The target is holo-[acyl-carrier-protein] synthase from candidate division TM6 bacterium RIFCSPHIGHO2_12_FULL_32_22.

Target sequence: MQIKIGCDLVNIERFKKSLENGGNLFLEKIFSPEELKNRNKIESLAGLFAAKEATFKALDITTDNWLNIRILKQKSGKPYLILDSIDLNFEYSCDISISHDGIYALAFVTFLIRE

Starting nanobody, numbered sequentially along the chain: QVQLQESGGGLVQAGGSLRLSCAASGGTLSNGVMAWFRQAPGKAREFAAGISLSDGSTDYEDSVKGRFTISRDNAKNTMYLQMNSLKPEDTAVYYCAANRRTNSEFMRLEDFYQYWGKGTQVTVSS

This is the structural model for those sequences.
Amino acid sequence: MQIKIGCDLVNIERFKKSLENGGNLFLEKIFSPEELKNRNKIESLAGLFAAKEATFKALDITTDNWLNIRILKQKSGKPYLILDSIDLNFEYSCDISISHDGIYALAFVTFLIRE
Amino acid sequence: QVQLQESGGGLVQAGGSLRLSCAASGGTLSNGVMAWFRQAPGKAREFAAGISLSDGSTDYEDSVKGRFTISRDNAKNTMYLQMNSLKPEDTAVYYCAANRRTNSEFMRLEDFYQYWGKGTQVTVSS
């Protein structure tokens, strides 16, 4: 049994500037329409970005997988991670946590790998 | 890559039974999650039954509960759906779905599943 952890800390103002510079092309490269639904605050988008970066770190995969990782919300508002088209070739469970306070957004992703 | 192949579909009279099989190849699913989804003509694909391969726990859509039984064999790469007391409204294409991810709390979510079969037709005549 093995644990893989990723975390990422995003400066919200720097993220906002990146979004302004890249416009809709940047948004569409990083986020699916489902992820953008009901997420119109900059700190929420920064948290989502942090969660995807945390996932890249935990799995040691390239950043051209932005749209192959979706962070969706349950009816309770709790986030959950979906991996699309990423075949990990092992059995695992996965959970995430996202928070923001002040000028930072923070995400943690954990994978518990069996076999 | 895991590949899923359904079998066992066909035409059956109302009140009859069918057993669907889903064989997985191209990888191990010893502890993942598997499910059956179905799509009636002109409708969205919906969850029918699911099973956690790690602890054997199952879940069923209300309309099939008590009539359908999901199971796996001891070889651990084949899942079955025993469908009893079939009704015309059970007519649909039945899809096998799977994920190596063991988070069975997402069993009902179509988006959770990474691997899908091509489907098998079940037709229940009145």

All structures and binding outcomes here are computed, not observed in an experiment.

The first variant is N103Q+D111Y, in the nanobody's CDR3. N103 rests against target S93 and hydrogen-bonds to the backbone of target C94, while D111 forms a salt bridge with target R70 near the like-charged target E34. By the model, the variant is less likely to bind than the starting design. It cannot be placed reliably on the target, but tyrosine's inability to keep the salt bridge is a plausible cause.

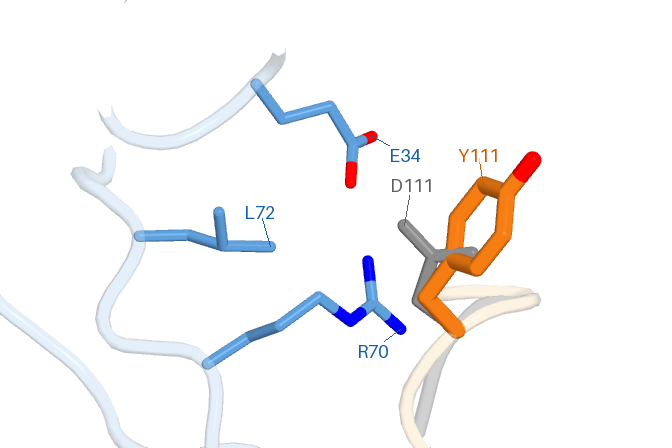
D111Y is overlaid on the earlier pose near target E34, R70 and L72, with the old side chain gray, the new one orange and target residues blue. The close-ups each come from a single predicted structure, whose polar contacts are dashed; a bond that most other predictions lack is treated as absent in the text.

N103L+F106I, also made from the starting design, alters the same asparagine and F106, which leans on target Y80. The model rates it less likely to bind. Its pose is uncertain, though leucine's lack of a hydrogen-bonding side chain and the loss of an aromatic ring could both contribute.

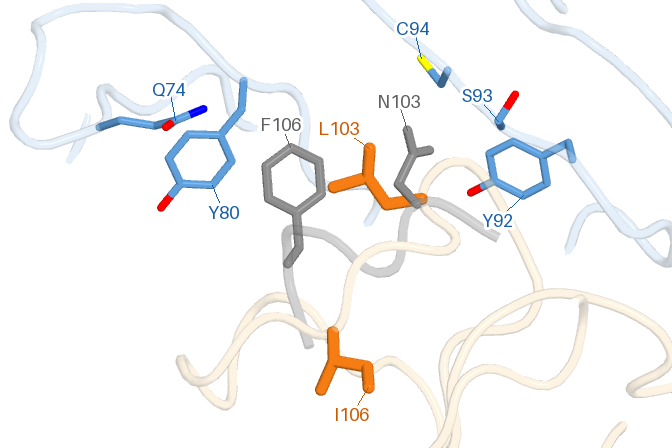
N103L+F106I is overlaid on the earlier pose beside target Y80, S93 and C94.

N31D+L109N changes a CDR1 asparagine that hydrogen-bonds to target E91 and a CDR3 leucine that touches target Y80. Binding becomes far less likely in the model, with no dependable pose. Aspartate may repel the target's glutamate, and polar asparagine probably suits the tyrosine ring less than leucine does.

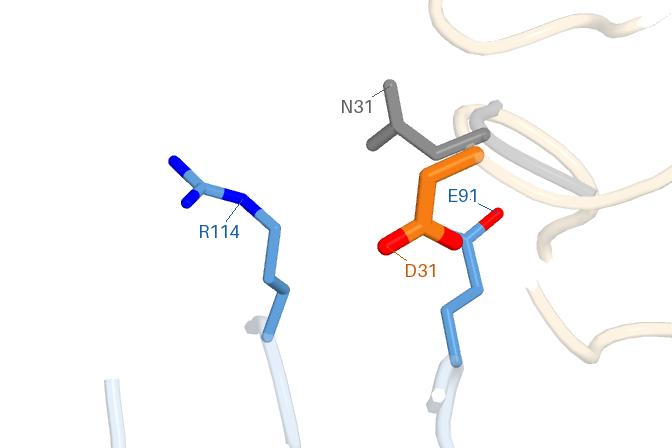
N31D is shown on the earlier pose with target E91 and R114.

N99D+N103D puts aspartate at two CDR3 positions. N99 has no consistent partner on the target, whereas N103 meets target S93 and C94. This variant is predicted to be less likely to bind. Its contacts remain unresolved, so they cannot show whether one substitution or the combined negative charge is responsible.

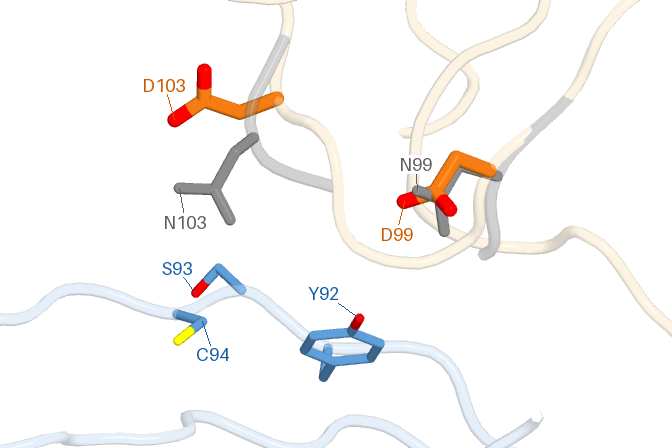
N99D+N103D is laid onto the earlier pose beside target Y92, S93 and C94.

N103I+D111P again replaces the partners of target C94 and R70. The model finds it far less likely to bind and settles on no clear arrangement. Neither new side chain can make the old polar interactions, and proline may also distort the loop.

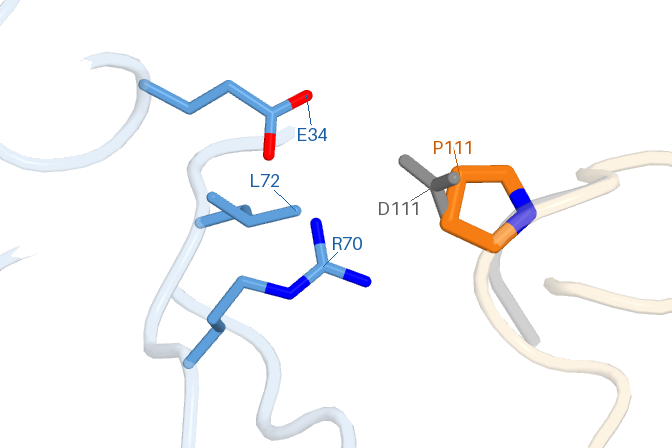
D111P is overlaid on the earlier pose near target E34, R70 and L72.

R100Y+F112S changes two other CDR3 residues. R100 forms a salt bridge with target D87, lies along target N89, F90 and E91, and shares a backbone hydrogen bond with target Y92. F112 only grazes target I82. Predicted binding is far less likely, and the starting design remains the best design so far. No trustworthy pose emerges; a rigid ring may fit poorly where flexible arginine lay, or the loop may need the bulk of F112.

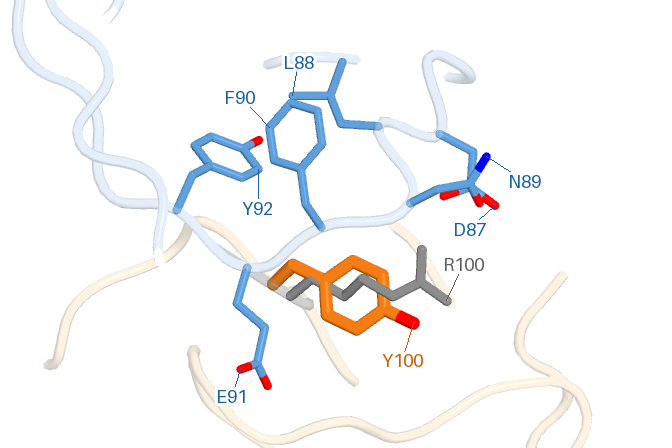
R100Y is shown on the earlier pose along target residues D87 through Y92.

T102V+N103D alters neighbors in CDR3. T102 touches target Y92 and hydrogen-bonds to its backbone through both main chain and side chain, while N103 meets target S93 and C94. By the model, this variant is more likely to bind, and it becomes the best design so far. V102 keeps the main-chain bond and now rests on target S93, and D103 preserves the asparagine's contacts. Valine favors extended backbones, which may suit pairing with this target strand. N103D has now appeared in both a loss and a gain, so its own contribution is unclear.

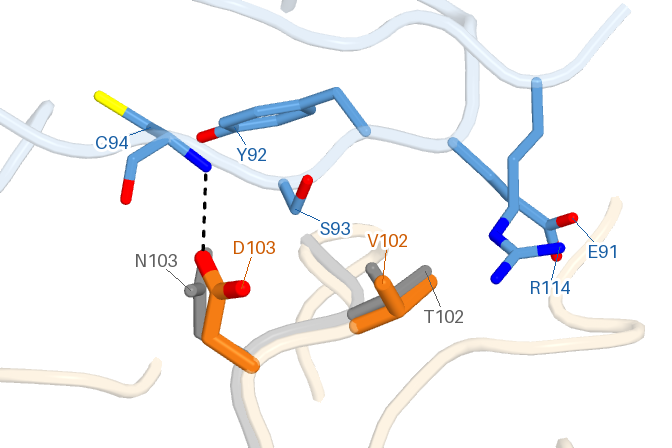
T102V+N103D is shown with target E91, Y92, S93, C94 and R114.

V102W+Y115H, made on that new background, replaces the valine beside target S93 and a CDR3 tyrosine that touches and hydrogen-bonds to target D87. The model judges it far more likely to bind, and both substitutions are carried forward with D103 in the best design so far. W102 retains the backbone pairing and spreads over target E91, Y92, S93, L112 and R114, while H115 only brushes target D87. Nearby, R101 gains contact with target C94, and D103 adds a hydrogen bond to target S93. The broad indole ring covering the strand surface is the likeliest explanation, although neither substitution is tested alone.

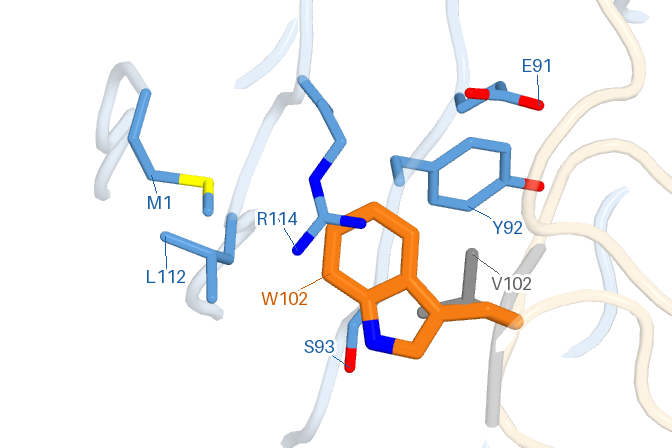
V102W is shown among target E91, Y92, S93, L112 and R114.

R100V+D103P acts on either side of the tryptophan. At this stage R100 follows target N89 through Y92 without its earlier salt bridge, and D103 hydrogen-bonds to target S93 and C94. Compared with the best design so far, the variant is computed to be far less likely to bind. Its placement is uncertain, but proline cannot supply aspartate's hydrogen bonds and may bend the paired segment, while valine has little of arginine's reach.

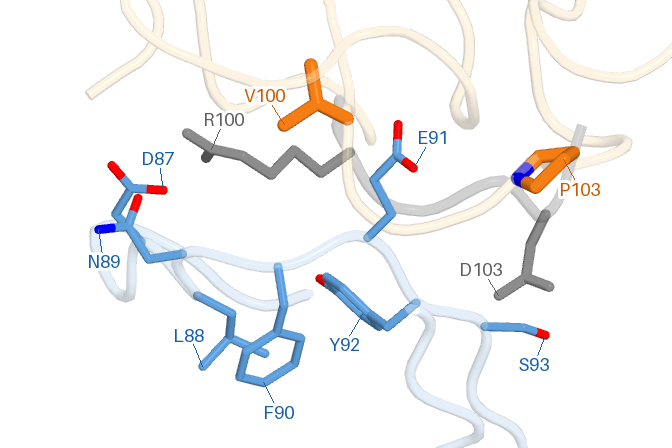
R100V+D103P is overlaid on the earlier pose along target D87 through S93.

D111L+F112W replaces the salt-bridge partner of target R70 and the phenylalanine that now sits against target I82. The model makes binding far less likely and offers no reliable structure. Losing the charge pair is a reasonable suspect, and the larger ring might also crowd its surroundings.

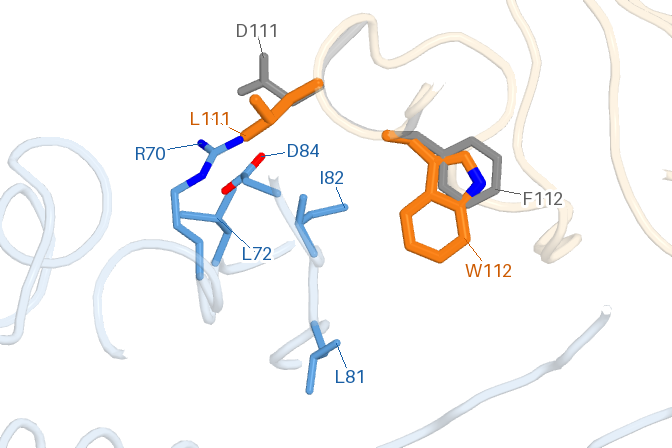
D111L+F112W is laid onto the earlier pose near target R70, L72 and I82.

In N99L+D111N, the old residues make a glancing contact with target Y92 and the salt bridge to target R70, respectively. This variant is far less likely to bind, by the model, and its pose is unresolved. Asparagine has nearly aspartate's shape without its charge, which suggests that the charge matters, though N99L could share the blame.

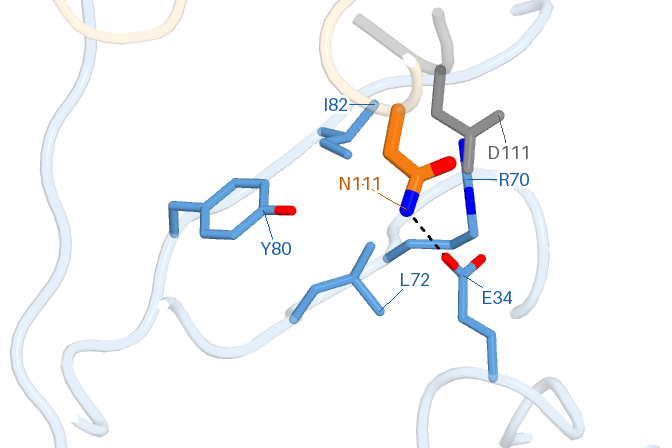
D111N is shown with target E34, R70, L72, Y80 and I82.

L29R+R101T changes a CDR1 leucine that skims target E91 and a CDR3 arginine that hydrogen-bonds to the backbone of target L81 and C94 while lying against target Y92 and C94. The predicted chance of binding falls sharply. The new contacts cannot be assigned, but threonine is probably too short to bridge the two target strands as arginine does.

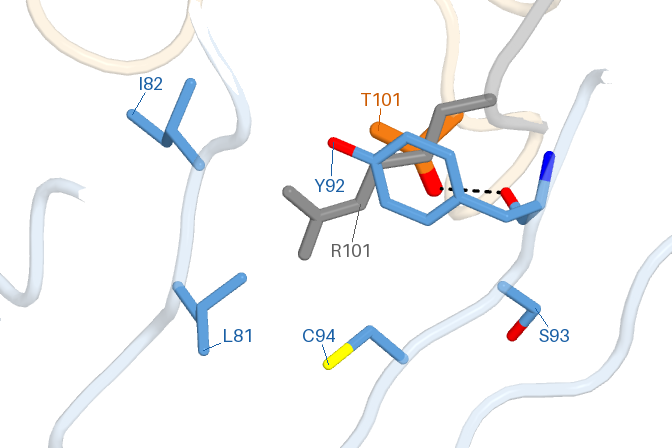
R101T is shown with target L81, I82, Y92, S93 and C94.

G32F+R100N replaces a CDR1 glycine at the fringe of target E91 and the arginine running along target N89 through Y92. The model finds it about as likely to bind as the best design so far, and it is not adopted. F32 leans on target E91. N100 keeps the backbone pairing with target Y92, touches target E91 and Y92, and hydrogen-bonds to the backbone of target L88 and F90. These contacts may offset what is lost, so arginine appears replaceable here, at least alongside F32.

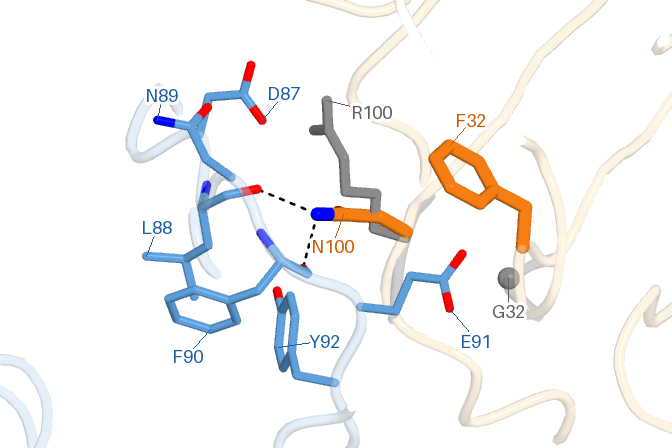
G32F+R100N is shown along target residues D87 through Y92.

R100L+D111N changes that same arginine and the aspartate paired with target R70. Binding is far less likely according to the model, which yields no dependable pose. The missing negative charge is again a candidate, and leucine cannot make the side-chain hydrogen bonds seen with N100.

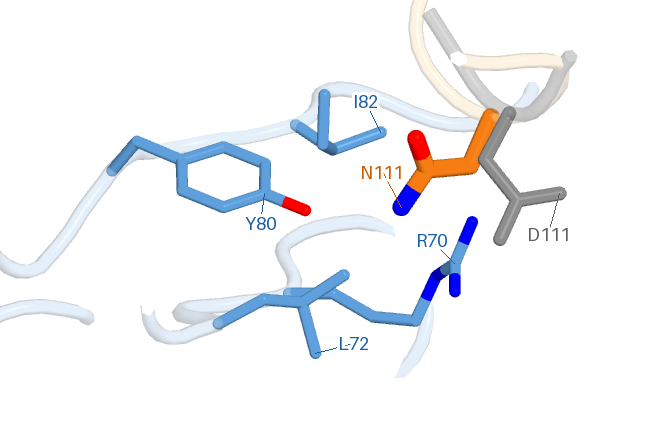
D111N is overlaid on the earlier pose near target R70, L72, Y80 and I82.

F112V+H115Q exchanges the ring resting on target I82 and the histidine that brushes target D87. The result is far less likely to bind, by the model. V112 only skims target Y80 and I82, and Q115 has no lasting contact. Elsewhere, the nanobody's N31, R100 and D111 lose their close fit against target E91, N89 and R70, respectively. Such scattered losses suggest that the bulk of F112 helps seat the wider interface.

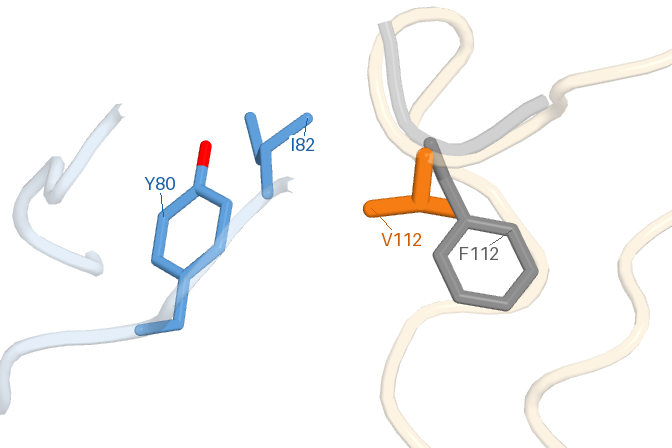
F112V is shown beside target Y80 and I82.

R100S+D111L revisits the arginine along target N89 through Y92 and the salt bridge to target R70. The model rates this pair far less likely to bind. Its geometry is uncertain, but the result fits every other variant that removes the charge at 111, and small serine may also leave target surface uncovered.

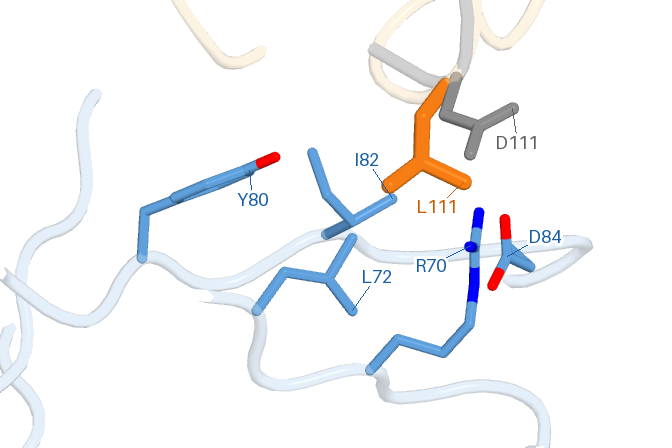
D111L is laid onto the earlier pose near target R70, L72 and I82.

R101N+D103N shortens the arginine that reaches the backbone of target L81 and C94, and restores the starting asparagine beside target S93. Modelled binding becomes far less likely, without a clear pose. Because asparagine at 103 makes similar contacts in the starting design, the loss of R101 is the more probable cause.

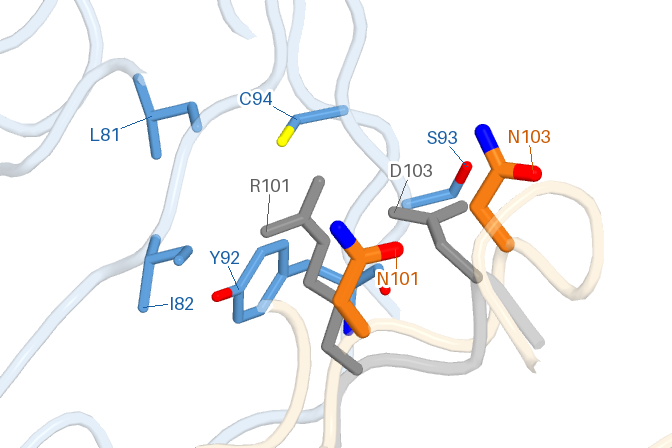
R101N+D103N is shown with target L81, Y92, S93 and C94.

R101S+F106L changes the same bridging arginine and the phenylalanine against target Y80. By the model, it is far less likely to bind. S101 touches target Y92 and hydrogen-bonds to its backbone, but reaches neither target L81 nor C94. L106 contacts target Q74 and Y80, while D111 fits less closely against target R70. Since leucine preserves contact with the tyrosine, the missing bridge seems the larger problem.

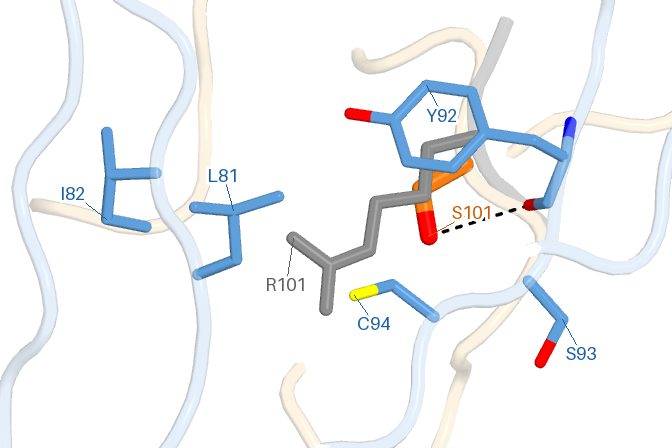
R101S is shown with target L81, I82, Y92, S93 and C94.

The best design overall carries T102W+N103D+Y115H and is predicted to be far more likely to bind than the starting nanobody, with a confidently modelled interface.

Final sequence: QVQLQESGGGLVQAGGSLRLSCAASGGTLSNGVMAWFRQAPGKAREFAAGISLSDGSTDYEDSVKGRFTISRDNAKNTMYLQMNSLKPEDTAVYYCAANRRWDSEFMRLEDFYQHWGKGTQVTVSS

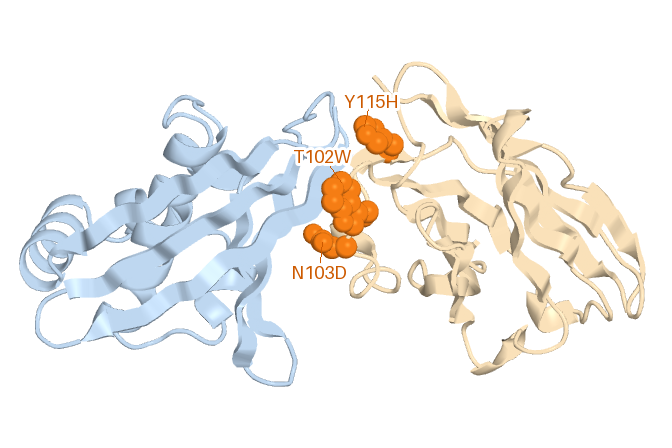
The whole final complex shows the target in pale blue and the nanobody in pale orange, with side chains that differ from the start as orange spheres.

For this target, the predictions favor a CDR3 that pairs its backbone with target Y92 through positions 100 and 102. Around that pairing, they favor a long arginine at 101 to reach the backbone of target L81 and C94, a broad aromatic at 102 extending to target L112 and R114, and a short hydrogen-bonding residue such as aspartate at 103. Position 100 accepts arginine, or asparagine in the company of F32.

Further along the nanobody, the preferred pattern is hydrophobic side chains at 106 and 109 against target Y80, a negative charge at 111 for target R70, and phenylalanine at 112 against target I82. Q114 hydrogen-bonds to the backbone of target L83 and I86, and in CDR1, S30 and a neutral, polar N31 hold target E91.

The predictions disfavor shortening R101, neutralizing D111, shrinking F112, putting proline at 103 or 111, and possibly placing an acid beside target E91. Because every variant changes two residues, these preferences are inferences, firmest where different pairings agree, as at R101 and D111.